Scientist: HPr proteins relay a phosphoryl group on a conserved histidine, and our target is a phosphotransferase system HPr family protein from Enterobacterales.

Its sequence is: MSMNCLIEDFIINNPNGLHARPGAFFVDTLKPFKSEVKICNTHRGEKQVNARSLLSLMVLGIKQGHNVRVFVQGDDAPQALEALRNAIASGLGE

The starting minibinder, 86 residues long, is: SEEEREEKVKKKLFKFFKLMLRMFGIEPTEKRLERLYELVKEEVENPYEFASLLYEVLEEDPKLFRMVAKEILEMPEVKEILKEDQ

Here is the predicted structure of the unmutated complex.
């Protein structure tokens, strides 16, 4: 059976973008879930990186107002996306 | 100037790598630091922006420093660099 593969876009509104602190919050949000999570910064290209890697998130250069596209694959993909949606809406700890 | 900017980039990266290596009990030899710097130039499109991000991690939060340092040390390319001096 094919696995769930969900795609959702988010606008990052953090004043200094997805820098180290909100990046860590993003990564921590994903820790309870087992789905594979990839992300790209659509303002800088389509290169997908591992969304569970803080280093990779920082390299994407996500600035305030950038749209990120998140790809989640796995049995708990809907729950992982809901957690991300809530975390981003709350400001990723900022 | 560009030369001043590149020198600042290298200094910031060397400081990060020295602390990273020492945290994990690894000798930060000049050869290792130079090879790590070259790896950054090969893998990262904007070394200046990358160095600034790493410096924020270094200065702001020890937990984040440890997280990023561990990710770097687990890279196969980095492990290869570090094995040459054993």
């Amino acid at each position: 059976m094919s696995m769930n593969c969900l795609i959702e876009d988010f606008i990052i509104n953090n004043p200094n973008g997805l820098h180290a602190r909100p990046g860590a919050f993003f990564v921590d949000t994903l820790k309870p879930f087992k789905s594979e999570v990839k992300i790209c910064n659509t303002h800088r290209g389509e290169k997908q990186v591992n969304a569970r890697s803080l280093l990779s998130l920082m390299v994407l250069g996500i600035k305030q107002g950038h749209n990120v596209r998140v790809f989640v694959q796995g049995d708990d993909a809907p729950q992982a996306l809901e957690a991300l949606r809530n975390a981003i809406a709350s400001g990723l700890g900022e | 100037s560009e030369e001043e900017r590149e020198e600042k980039v290298k200094k910031k990266l060397f400081k990060f790598f020295k602390l990273m290596l020492r945290m994990f009990g690894i000798e930060p030899t000049e050869k290792r630091l130079e090879r790590l710097y070259e790896l950054v130039k090969e893998e990262v499109e904007n070394p200046y922006e990358f160095a600034s991000l790493l410096y924020e991690v270094l200065e702001e939060d020890p937990k984040l420093f440890r997280m990023v340092a561990k990710e770097i040390l687990e890279m196969p390319e980095v492990k290869e660099i570090l094995k040459e001096d054993q």

Colleague: None of these binders has been made or assayed, so structures and binding effects alike are predictions. Each mutant is compared with the template, the best binder so far.

Scientist: What about R5K/V9T/F50L/P62E? Only Phe50, in helix 3, contacts the target, at Leu55 and Val59.

Colleague: It is predicted to be tolerated, but isn't kept. Leucine only grazes those residues, perhaps supplying just enough hydrophobic cover.

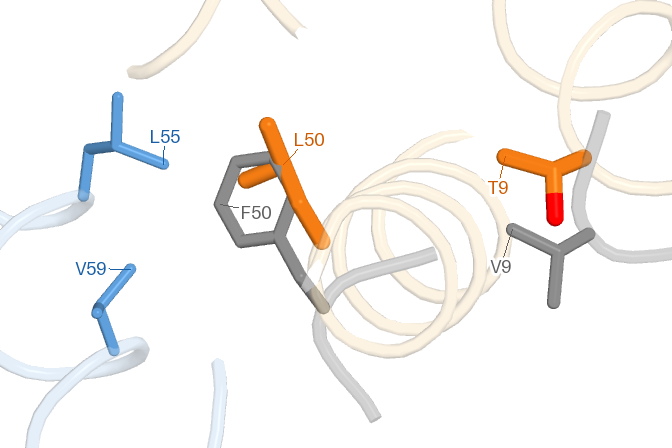
F50L and V9T with target Leu55 and Val59; old side chains are gray, new ones orange and target residues blue. The close-ups each come from a single predicted structure, whose polar contacts are dashed; some don't hold up in repeat predictions, and the text doesn't count them.

Scientist: And L53Q? Leu53, also in helix 3, rests against target Met58.

Colleague: It is predicted to improve binding and becomes the template. Glutamine also lies against Met58, so the contacts don't explain the gain.

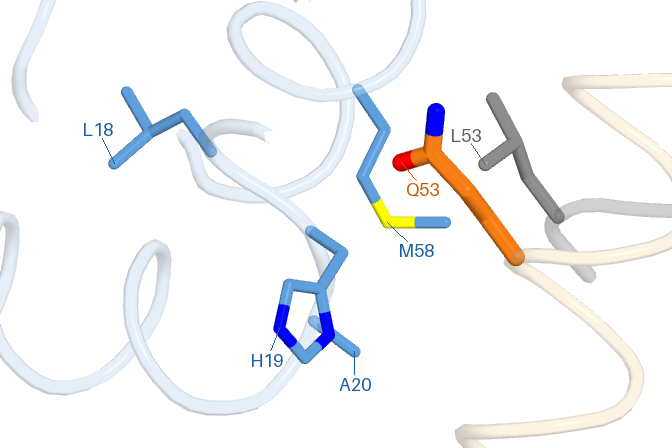
L53Q with target His19, Ala20 and Met58.

Scientist: Take E45Q/E56V/M67F. Loop residue Glu45 pairs with target Arg44, Glu56 hydrogen-bonds to target His19, and Met67 in helix 4 meets target Leu54.

Colleague: That is predicted to be severely damaging, leaving no reliable pose. Lost polar contacts or added bulk could be responsible.

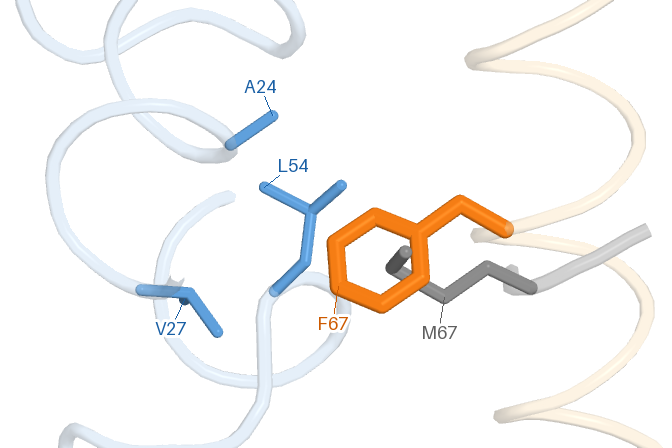
M67F with target Ala24, Val27 and Leu54.

Scientist: What of F50N? Phe50 now covers target Leu55, Met58 and Val59.

Colleague: It is predicted to impair binding greatly, and no convincing complex emerges. A small polar amide probably cannot shield this hydrophobic patch as phenylalanine or leucine can.

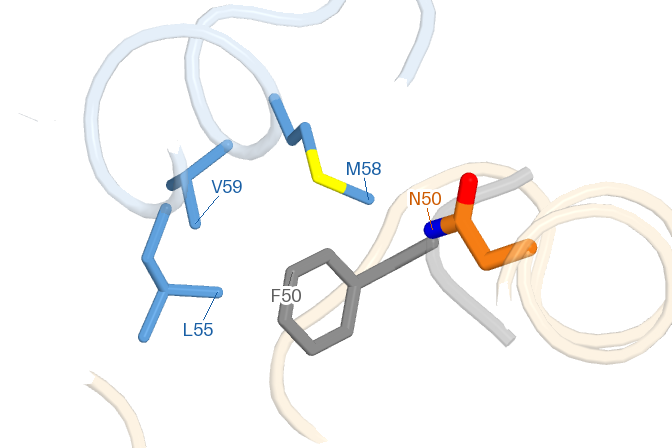
F50N with target Leu55, Met58 and Val59.

Scientist: And N46D/Y55A/V57E? Asn46 in the loop brushes target Arg44; in helix 3, Tyr55 has no steady partner and Val57 meets target Met58.

Colleague: The set is predicted to be advantageous and carries forward. Asp46 pairs with target Lys63, while binder Glu49 loses its salt bridges. Glu57 hydrogen-bonds to target His19 and the backbone of Ala20 and Arg21, where amides at a helix start plausibly welcome a carboxylate. Binder Gln53 and Glu45 gain hydrogen bonds to the target backbone at Ala20 and Val59, respectively. No single substitution can take the credit.

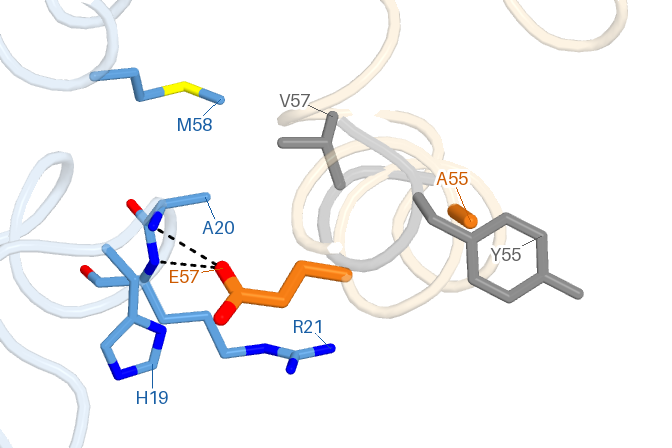
V57E and Y55A with target His19, Ala20, Arg21 and Met58.

Scientist: How about E57I/E60K/I72M? Glu57 holds that network, Glu60 skims target Arg21, and Ile72 in helix 4 contacts target Leu55.

Colleague: It is predicted to be tolerated, and the template stays. Ile57 hardly reaches target Ala20, while Met72 keeps the Leu55 contact. A new salt bridge from binder Asp61 to target Arg21 may offset the lost hydrogen bonds.

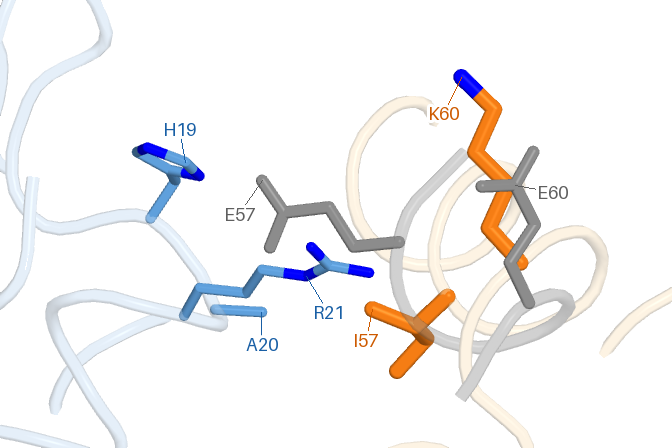
E57I and E60K with target His19, Ala20 and Arg21.

Scientist: And V44N/Q53L/E57A? Loop residue Val44 grazes target Val59, while Gln53 and Glu57 both engage target His19 and Ala20.

Colleague: This is predicted to be very damaging. The binder shifts pose, with Asn44 bonding to target Ser56 and Leu53 lying on target Lys47, Val49, Val59 and Leu60. Removing both polar anchors may let it slip.

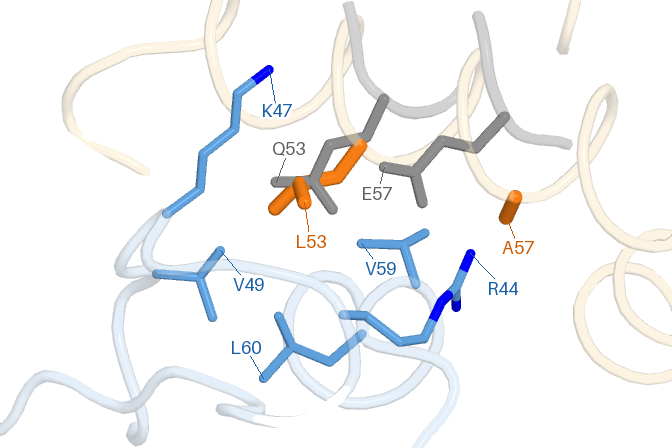
Q53L and E57A with target Arg44, Lys47, Val59 and Leu60, the old binder laid onto the new pose.

Scientist: What does L64I do? Leu64, in helix 4, lies against target Arg21 and Ala24.

Colleague: It is predicted to impair binding. Isoleucine adds target Ala20, but binder Glu45 and Asp46 lose contacts across the interface. Branching near the backbone may alter how the binder sits.

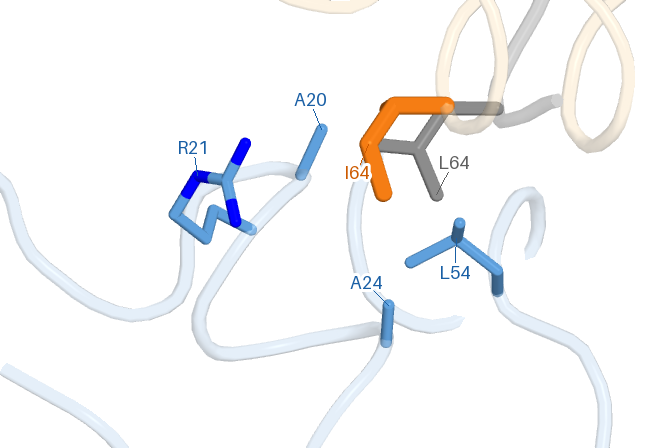
L64I with target Ala20, Arg21 and Ala24.

Scientist: And K8R/A55M/E60K? Only Glu60 touches the target, lightly, at Arg21.

Colleague: The mutant is predicted to be damaging. None of the new residues makes steady contact. Binder Asp61 pairs with Arg21, but Gln53 loses its bond to target Ala20, which may contribute.

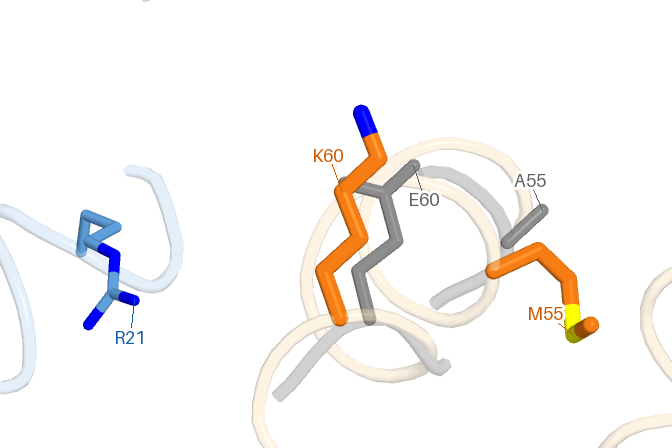
E60K and A55M with target Arg21.

Scientist: Consider E45H/L58R/L64N. Glu45 lies along target Arg44 and Leu60 and bonds backbone to backbone with Val59. Leu58 brushes target Ala20, and Leu64 meets target Arg21 and Ala24.

Colleague: It is predicted to impair binding severely, with no dependable pose. Replacing two leucines with polar residues might disrupt packing, though the loop change could matter too.

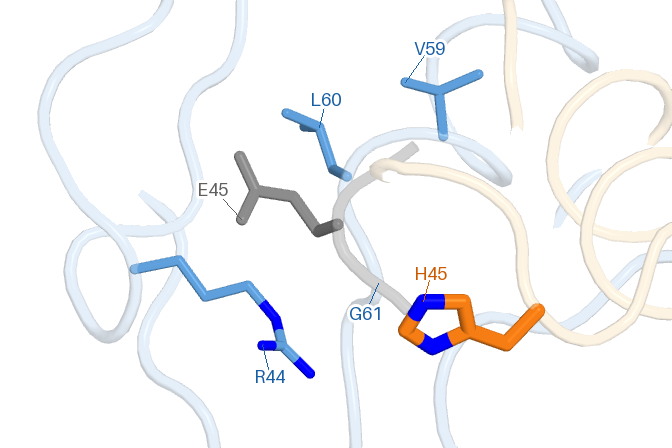
E45H with target Arg44, Val59 and Leu60, the mutant laid onto the template's pose.

Scientist: What about Q53K/E57A/L64Y? The old residues span target His19, Ala20, Arg21, Ala24 and Met58.

Colleague: It is predicted to be strongly damaging. Tyr64 keeps its predecessor's partners and adds target Ala20, but Lys53 retains only Met58 and Ala57 makes no hydrogen bonds. Binder Glu45 also loses its hold. Again, losing both polar anchors is a plausible cause.

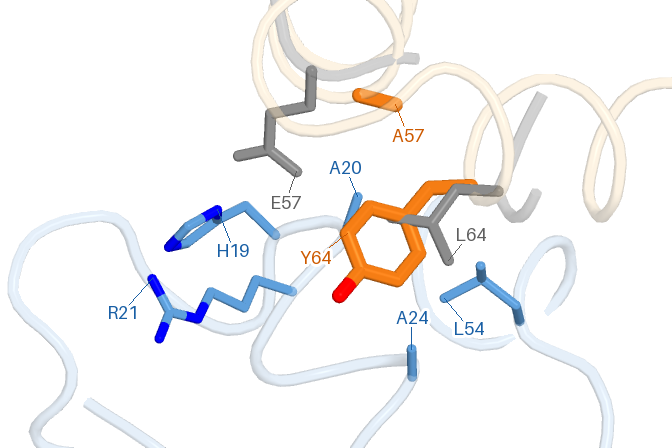
L64Y and E57A with target His19, Ala20, Arg21 and Ala24.

Scientist: And V44L/F50M/E60D? Phe50 covers target Leu55 and Met58; Val44 and Glu60 skim target Val59 and Arg21.

Colleague: These are predicted to impair binding. Leu44 settles on Val59, and Met50 trades Leu55 for Val59. Binder Glu45 and Gln53 lose their bonds to the target backbone, possibly outweighing the new packing.

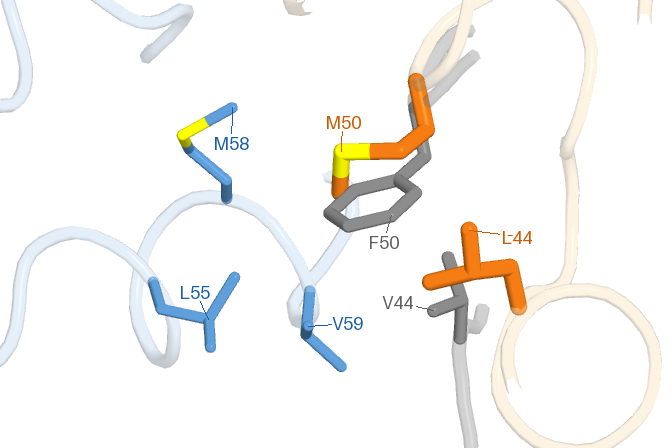
F50M and V44L with target Leu55, Met58 and Val59.

Scientist: How does E43Q/D46F/D61Q fare? Glu43 in helix 2 grazes target Lys47 and Val59, Asp46 pairs with target Lys63, and Asp61 has no steady partner.

Colleague: It is predicted to be tolerated, without replacing the template. Phe46 leans on target Arg44. Binder Glu49 regains salt bridges to Arg44 and Lys63, perhaps compensating for contacts lost by binder Glu45.

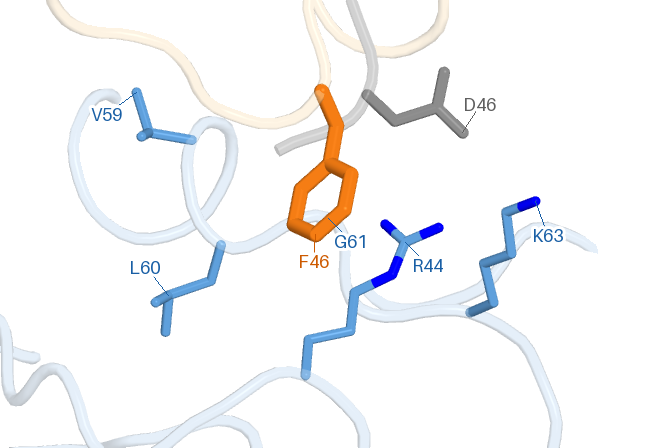
D46F with target Arg44, Val59, Leu60 and Lys63.

Scientist: And R22K/E43K/M67I/K83E? Glu43 has those light contacts, Met67 rests on target Leu54, and the others lack steady partners.

Colleague: The combination is predicted to be advantageous and becomes the template. Lys43 and Ile67 only brush the same residues, so the contacts leave this unexplained.

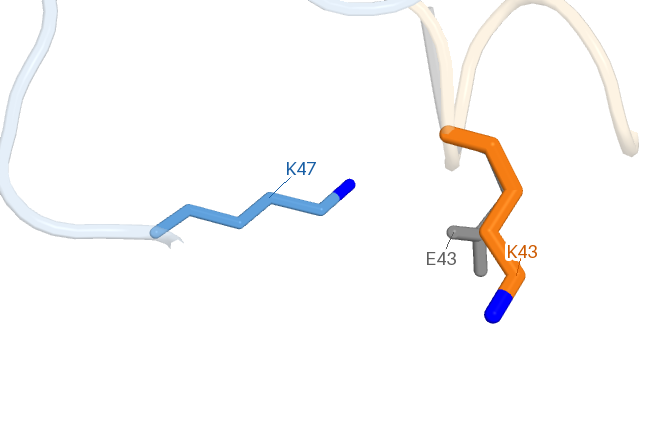
E43K with target Lys47.

Scientist: What of L58V? Leu58, in helix 3, just reaches target Ala20.

Colleague: Valine is predicted to improve binding and is kept. It lightly touches target Ala20 and Met58, while binder Glu57 loses its bond to Ala20. A smaller side chain may seat better, but the contacts don't establish that.

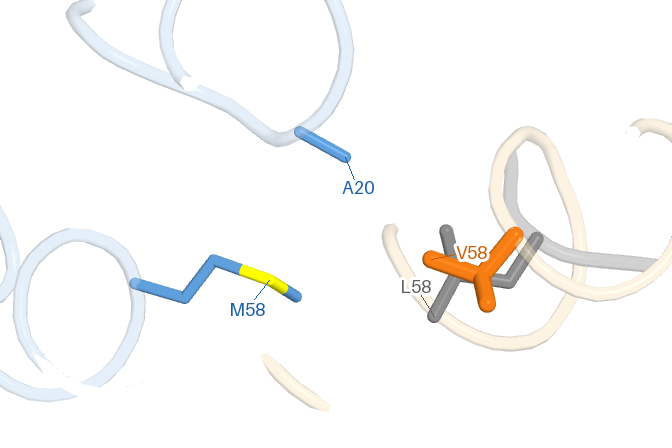
L58V with target Ala20 and Met58.

Scientist: And K43M/D46E/I72L? Lys43 skims target Val59, Asp46 pairs with target Lys63, and Ile72 meets target Leu55.

Colleague: This is predicted to be advantageous and is adopted. Met43 nestles against Val59, Leu72 stays on Leu55, and Glu46 forms salt bridges with both target Arg44 and Lys63. Glutamate's longer reach and the added hydrophobic contact may both help.

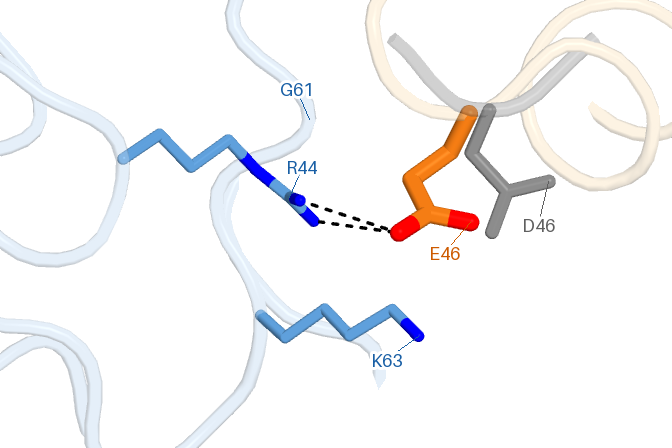
D46E with target Arg44 and Lys63.

Scientist: Which design is best overall?

Colleague: That last mutant, predicted to bind far better than the start, with a confidently modelled interface. It carries R22K/K43M/D46E-stage residues Lys22, Met43 and Glu46, along with Gln53, Ala55, Glu57, Val58, Ile67, Leu72 and Glu83.

Its sequence is: SEEEREEKVKKKLFKFFKLMLKMFGIEPTEKRLERLYELVKEMVEEPYEFASQLAEEVEEDPKLFRIVAKELLEMPEVKEILEEDQ

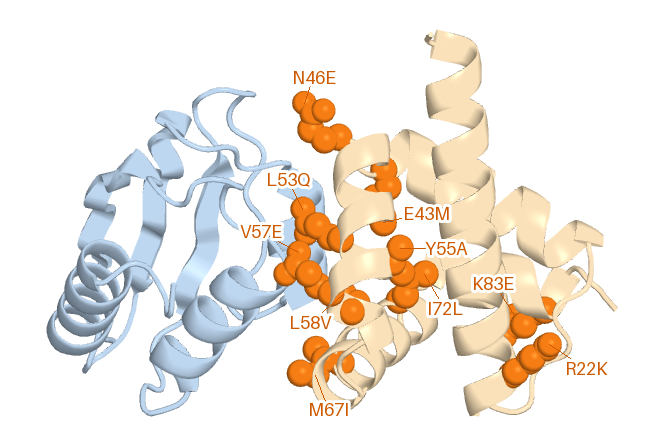
The final complex, with the target pale blue, the binder pale orange and side chains that differ from the start as orange spheres.

Scientist: So what does this target want from a binder?

Colleague: The predictions favor a hydrophobic center with polar anchors around it. Binder Phe50, Ile67, Val68 and Leu72 cover target Leu54, Leu55 and Met58, while Met43 and Val44 cover target Val59. Binder Glu71, never varied, hydrogen-bonds to target Ser53 and the adjoining backbone.

On one flank, binder Gln53 and Glu57 supply hydrogen bonds around target His19, Ala20 and Arg21, although isoleucine at 57 is tolerated in one combination. On the other, acidic side chains at binder positions 46 and 49 complement target Arg44 and Lys63.

The predictions also prefer valine to leucine at binder position 58, and leucine to isoleucine at 64. They argue against a small polar residue at 50 and, less cleanly because other substitutions come along, against removing the hydrogen bonds of 53 and 57 together.